Engineer: What is the target, and where is the binding site?

Analyst: It is ribosome-binding factor A from Thermotogae, possibly just one domain, a protein that helps the small ribosomal subunit mature. The site spans a helix, part of a sheet and nearby loops.

Engineer: The target sequence is: MAQYRREMLESEMKKLITQGFSQLKDPRLKDKFIDINMVRLSKDKSYLDVYVSSLDEDIDTIINILNNAKGMFRTLIAKNIKMFKVPEVRFHKDEGIEASIRINKLIEKIEKNEEGK

The starting design, a 93-residue minibinder, is: SIAARIERVEKRFKRAIRIVKGNLAIAEALGLSEELIDGVKENLKEVKKVHKEFQKARKQGKVDDEVLESTKQALIELFRTAIRNHRAAKAQQ

Predicted starting complex, target first:
């Protein structure tokens, strides 16, 4: 029961956060590939952790812009989901995806050195 | 400009291929399931295929707003597949 309710809330919040991207007017986000990989609602519902990845290389800038707009995302949740405690939204880059990129960059360097001497 | 948009698409393909190649390297090194490894290989094959189609359109001078938009939609779906495969790999660890 509690686990299914948490998962239902996380799914709904993920949808609202995704909708909120269209409300951001920061020109640095224009035409960016941003994906919400996962959301995690804390046990006491104080925090919603949102894990983000992008096909654009400026992921740290994207995360900073999103975190500066956390109040808008919290308001969006508050308006659309009935709950006693509205979480604070925190955006993070997906470190597992970044690790995959770093590993392949190393493989590329090895292959390039062997081809180009 | 159209030239700048093409360059952004090329950078996105390069990054997508890096992610999927990294997913594959990790899954193989850890000996994860054959089903997962095959799925990651298919994801890589499809990203490379869509990239080759885009490069062909570039060489033919046929990159317009429609090609850019259809390529964007294909990349979004292939990127989401890469993310799902990464999460599935983590679940096997």
């Amino acid at each position: 029961m509690a686990q299914y309710r948490r998962e239902m809330l996380e799914s709904e919040m993920k949808k609202l956060i995704t909708q909120g991207f269209s409300q951001l007017k920061d020109p640095r986000l224009k035409d960016k590939f941003i994906d919400i990989n996962m959301v995690r609602l804390s046990k006491d519902k104080s925090y919603l952790d949102v894990y983000v990845s992008s096909l654009d290389e400026d992921i740290d800038t994207i995360i900073n812009i999103l975190n500066n707009a956390k109040g808008m995302f919290r308001t969006l949740i508050a308006k659309n989901i009935k709950m006693f405690k509205v979480p604070e939204v925190r955006f993070h880059k997906d470190e597992g995806i970044e690790a995959s990129i770093r590993i392949n960059k190393l493989i590329e360097k090895i292959e390039k050195n062997e081809e180009g001497k | 400009s159209i030239a700048a948009r093409i360059e952004r698409v090329e950078k996105r393909f390069k990054r997508a291929i890096r992610i999927v190649k990294g997913n594959l390297a990790i899954a193989e090194a850890l000996g994860l399931s054959e089903e997962l490894i095959d799925g990651v290989k298919e994801n890589l094959k499809e990203v490379k295929k869509v990239h080759k189609e885009f490069q062909k359109a570039r060489k033919q001078g046929k990159v317009d707003d429609e090609v850019l938009e259809s390529t964007k939609q294909a990349l979004i779906e292939l990127f989401r597949t890469a993310i799902r495969n990464h999460r599935a790999a983590k679940a096997q660890q």

How do they meet?

Analyst: Every structure and binding effect here is computed from models, not measured. Binder helix 1 runs along the target helix around I97 to E108 and reaches the loops bearing F33 and L55. Binder helix 3 meets those loops too, along with strand residues D35, N37 and M38.

Engineer: What does G22A do in binder helix 1?

Analyst: It ranks lower than the start. Glycine only grazes target S100 and N104. Alanine rests against S100, but binder K21 loses N104, and binder N23 and I26 lose S100. The helices probably approach too closely here for even a methyl group.

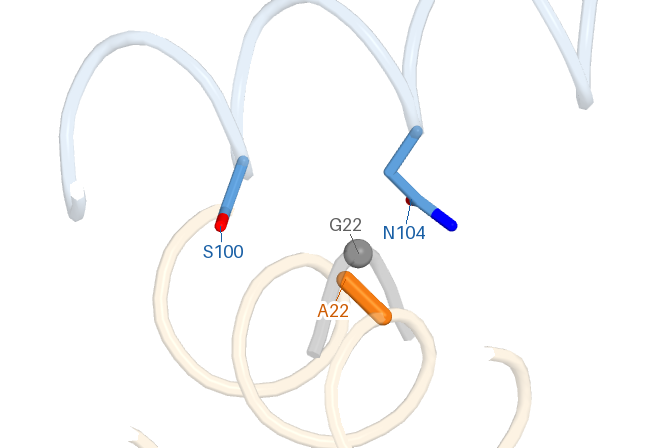
G22A beside target S100 and N104, with the old side chain in gray, the new in orange and target residues in blue. The close-ups each come from a single predicted structure, whose polar contacts are dashed; only those that persist from model to model count as bonds in the text.

Engineer: And L75G, in helix 3?

Analyst: Predicted affinity is lower. Leucine nestles against target F33 and L55, which glycine hardly reaches. That likely leaves a hydrophobic patch poorly covered, and glycine also tends to destabilize helices. The starting sequence remains the working design.

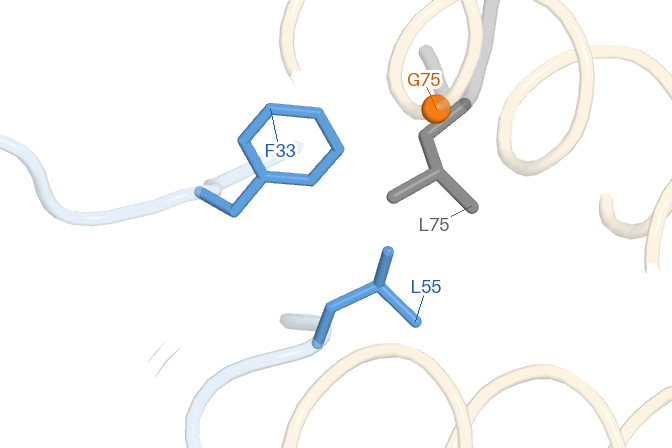
L75G with target F33 and L55.

Engineer: What about R87Y, further along helix 3?

Analyst: This design is expected to be a stronger binder. Arginine lies against target M38. Tyrosine keeps that contact, adds N37 and hydrogen-bonds to D94, while binder A16 gains contact with target L55. A ring with a polar tip seems suited to this mixed surface. R87Y enters the working design.

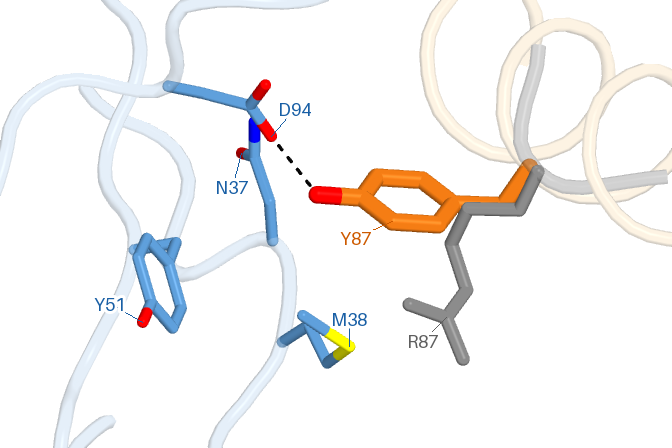
R87Y among target N37, M38, Y51 and D94.

Engineer: How does R18D fare in helix 1?

Analyst: It ranks higher and is carried forward. Arginine lies against target N104 and K105 and forms a salt bridge with E108. Aspartate contacts I101 and K105 and hydrogen-bonds to N104. It sits near the like charge of E108, but binder K14 takes over that salt bridge. A negative side chain may be a better neighbor for the positive K105.

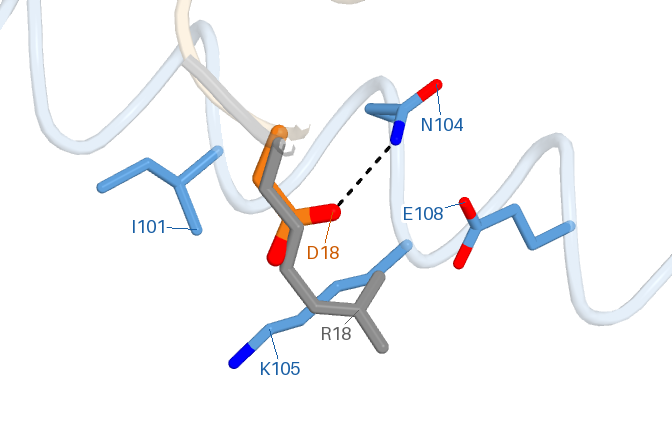
R18D with target I101, N104, K105 and E108.

Engineer: What happens with I76M in helix 3?

Analyst: Predicted affinity is about the same. Isoleucine and methionine both lean on target F33, so either hydrophobic shape appears adequate. The working design keeps isoleucine.

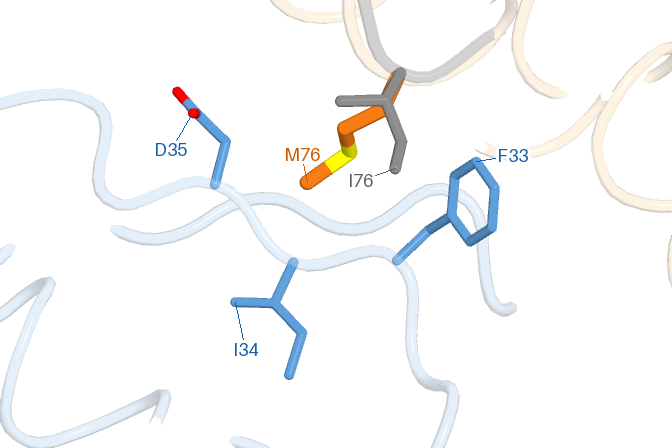
I76M near target F33, I34 and D35.

Engineer: Suppose R15L, I19E and G22T are made together in helix 1.

Analyst: The design ranks far lower, and no reliable bound arrangement emerges. In the working design, R15 pairs with target E98, hydrogen-bonds to the S54 backbone and touches L55 and I101, while I19 covers I97 and I101. Leucine cannot make those polar bonds, glutamate brings charge to a hydrophobic patch, and threonine adds bulk where alanine is already unfavorable. Each could contribute, but their effects cannot be separated.

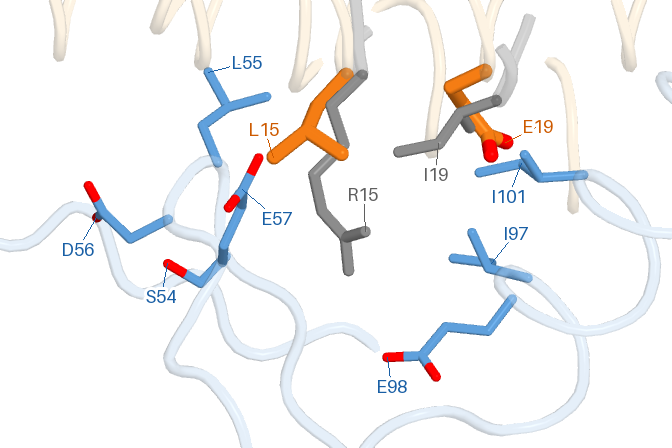
R15L and I19E with target S54, L55, D56, E57, I97, E98 and I101.

Engineer: What does V50A do in helix 2?

Analyst: The ranking is essentially unchanged. Neither valine nor alanine makes lasting contact with the target, which fits that result. Valine stays.

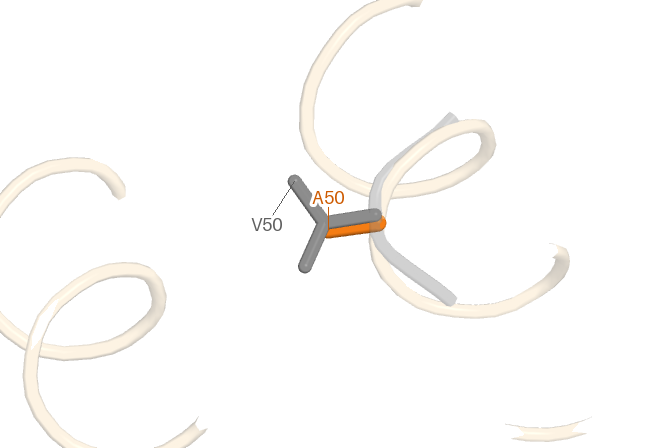
V50A, with no target residue close enough to be drawn.

Engineer: And R80Q, in helix 3?

Analyst: It ranks about level with the working design and is not adopted. The salt bridge to target D35 gives way to a glancing contact, and binder L75 loses target L55. The bridge may add little overall, as is common when water competes for the charges.

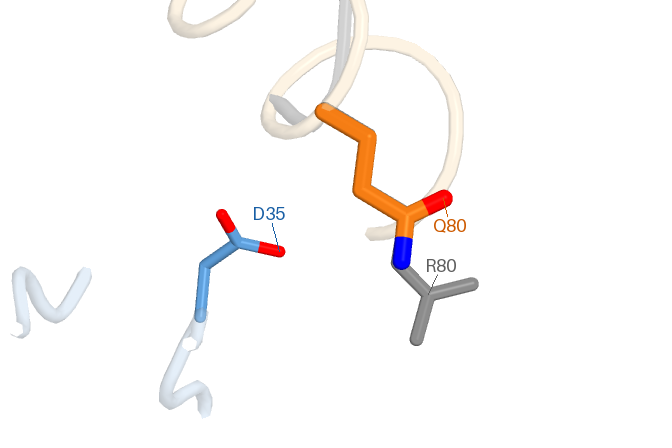
R80Q beside target D35.

Engineer: What about K72T in the same helix?

Analyst: Predicted affinity holds about steady. Lysine lies against target F33, whereas threonine has no persistent partner. Binder R12 and L75 also lose F33, and binder A16 loses L55, but binder R8 gains contact with target D31, including a backbone hydrogen bond. These shifts may offset one another. Lysine is retained.

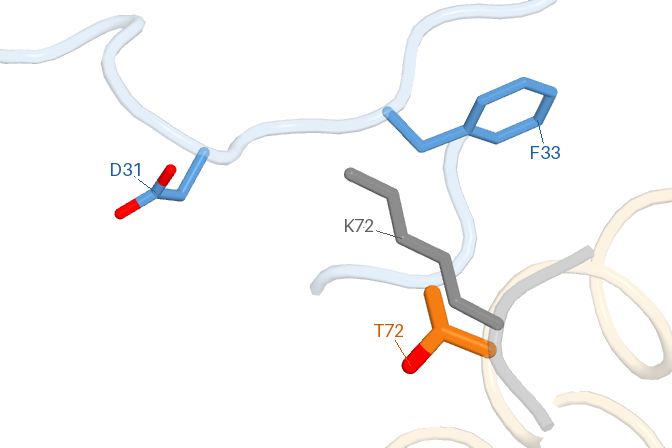
K72T near target D31 and F33.

Engineer: How does I26V do in helix 1?

Analyst: It is expected to bind about as well. Isoleucine meets target S100 and I103, while the shorter valine only brushes I103. That packing seems to contribute little, and the working design stays as it is.

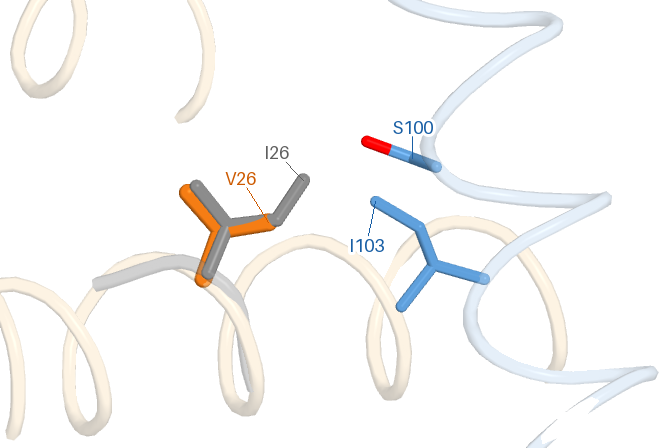
I26V with target S100 and I103.

Engineer: What comes of combining R12A in helix 1 with R80Q and H86N in helix 3?

Analyst: Predicted affinity is higher, and all three replacements join the working design. A12 keeps arginine's contacts with target F33 and L55, but gives up the D56 salt bridge and the hydrogen bond to the D31 backbone. Q80 hydrogen-bonds to target D35 in place of a salt bridge. Where histidine rests on target G96 and I97, N86 keeps I97 and hydrogen-bonds to the G96 backbone and S100.

Elsewhere, binder I83 trades target I97 for D35, binder K14 loses its bridge to E108, and binder R15 loses its bond to S54. The new hydrogen bonds may outweigh the losses. R80Q alone makes little difference, but no single replacement can be credited.

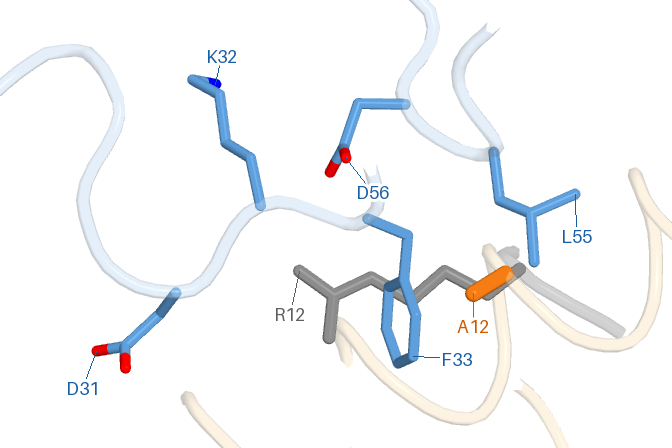
R12A with target D31, K32, F33, L55 and D56.

Engineer: What about R15D and I26F in helix 1, with N86G in helix 3?

Analyst: This design is expected to be a much weaker binder, and its placement on the target is too uncertain to read contacts from. Aspartate would put a negative charge near target E98, arginine's former partner. Phenylalanine could crowd target S100 and I103, and glycine lacks the side chain that bonds to G96 and S100. All are plausible causes, and none is isolated.

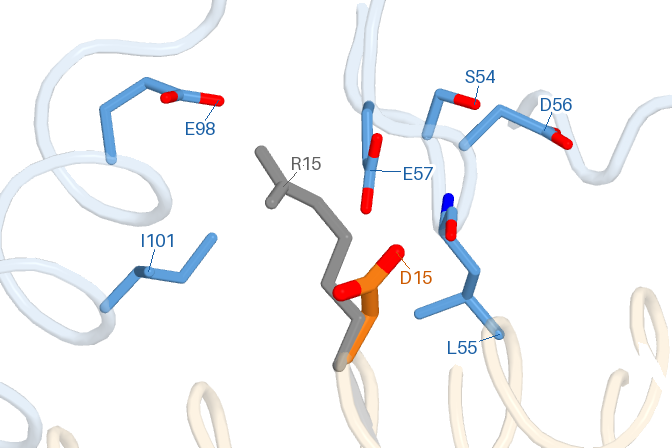
R15D, laid onto the earlier design's pose, with target S54, L55, D56, E57, E98 and I101.

Engineer: And R8N and I26H in helix 1, together with N86M?

Analyst: The design ranks lower. N8 swaps a salt bridge with target D31 for a hydrogen bond to its backbone, and H26 retains only a faint touch on target I103. M86 lies against target G96 and I97 without asparagine's hydrogen bonds. Binder Y87 also loses its packing against D94, and binder E69 nears the like-charged D31. Lost polar pairings may explain the drop, though the replacements are not tested separately.

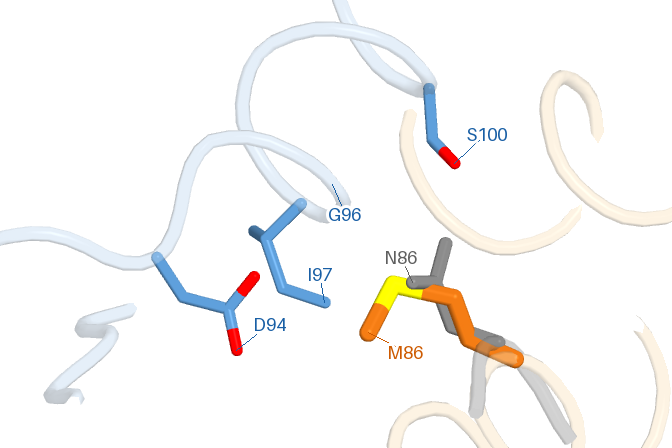
N86M with target D94, G96, I97 and S100.

Engineer: What does A16I do in helix 1?

Analyst: Predicted affinity hardly moves. Both side chains touch target L55. Binder R15 regains its bond to the S54 backbone while binder L75 loses L55, so the extra bulk appears to redistribute contacts without a net benefit. Alanine stays.

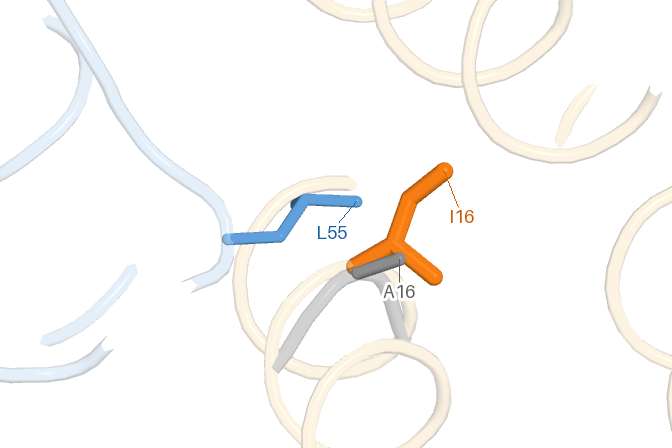
A16I beside target L55.

Engineer: What if D18F in helix 1 is combined with L75F and I76F in helix 3?

Analyst: Predicted affinity is far lower. F18 lies against target K105 and E108, losing I101 and the hydrogen bond to N104. F75 still meets target F33 and L55, F76 meets F33 and now I34, and binder E69 approaches the like charge of target D31. The lost bond or crowding by neighboring rings could matter, but the contacts do not fully explain so large a drop.

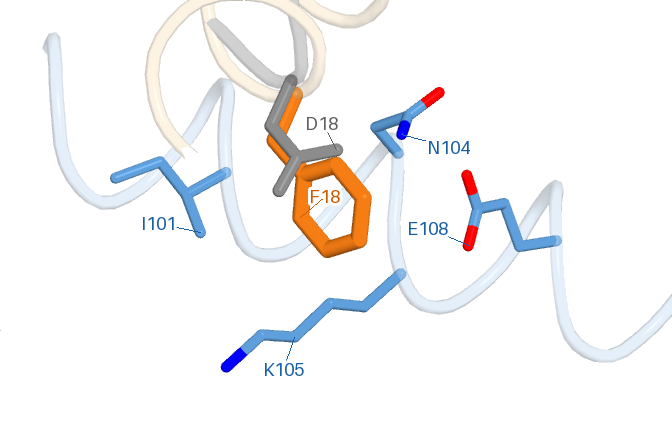
D18F with target I101, N104, K105 and E108.

Engineer: How about L75K, I76L and Y87F, all in helix 3?

Analyst: That design ranks far lower. K75 keeps target L55 but loses F33, placing a charge by a hydrophobic patch, while L76 still touches F33. Without tyrosine's hydroxyl, F87 cannot hydrogen-bond to target D94; it also leaves N37 and scarcely reaches M38. Binder A12, A16 and K72 lose contacts with target F33, L55 and D31, respectively, although binder R15 and N86 gain some. Positions 75 and 87 are the likelier causes, with their shares unknown.

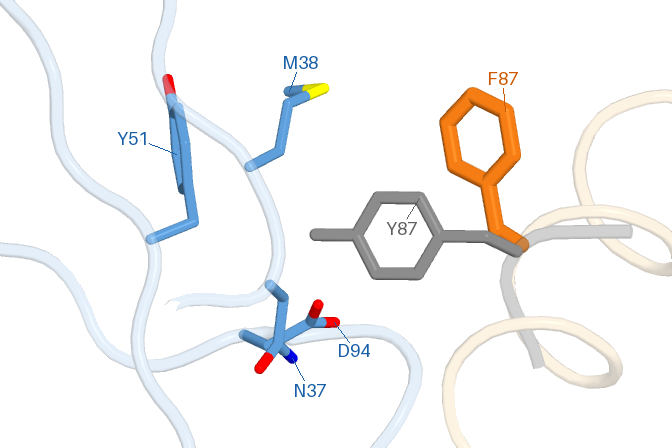
Y87F among target N37, M38, Y51 and D94.

Engineer: Which design is best overall?

Analyst: The working design carrying R12A, R18D, R80Q, H86N and R87Y. It ranks far higher than the start, with a confidently predicted interface.

Its sequence is: SIAARIERVEKAFKRAIDIVKGNLAIAEALGLSEELIDGVKENLKEVKKVHKEFQKARKQGKVDDEVLESTKQALIELFQTAIRNNYAAKAQQ

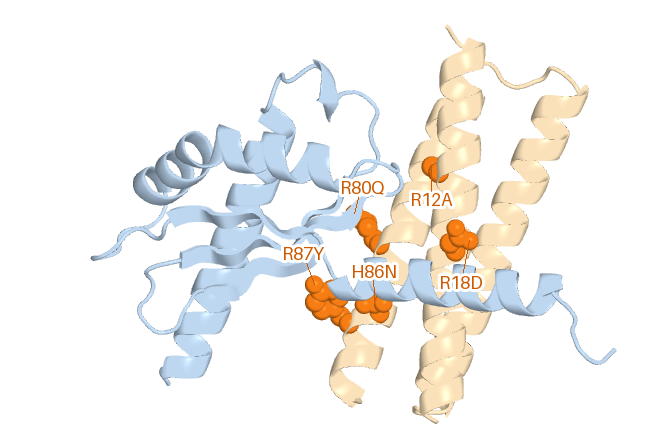
The final complex, with the target pale blue, the binder pale orange and side chains that differ from the start as orange spheres.

Engineer: What does this target want from a binder?

Analyst: The predictions favor hydrophobic cover ringed by well-placed polar groups. Binder L75 and F79 cover the target's F33 and L55 region, and binder I19 covers I97 and I101, though F79 is never varied and I19 only in combination. The clearest single gains are tyrosine at binder position 87, reaching target N37, M38 and D94, and aspartate at 18, beside target N104 and K105.

Combined replacements give less direct support for R15 facing target E98, for a small hydrogen-bonding residue at 86 facing G96 and S100, and for alanine at 12. Binder positions 16, 26, 50, 72, 76 and 80 each tolerate the single replacement tried. The predictions argue against adding a side chain at 22 or removing the one at 75. More tentatively, they disfavor negative charge at 15 or 19, lysine at 75, loss of the hydroxyl at 87, and phenylalanines at 18, 75 and 76 together.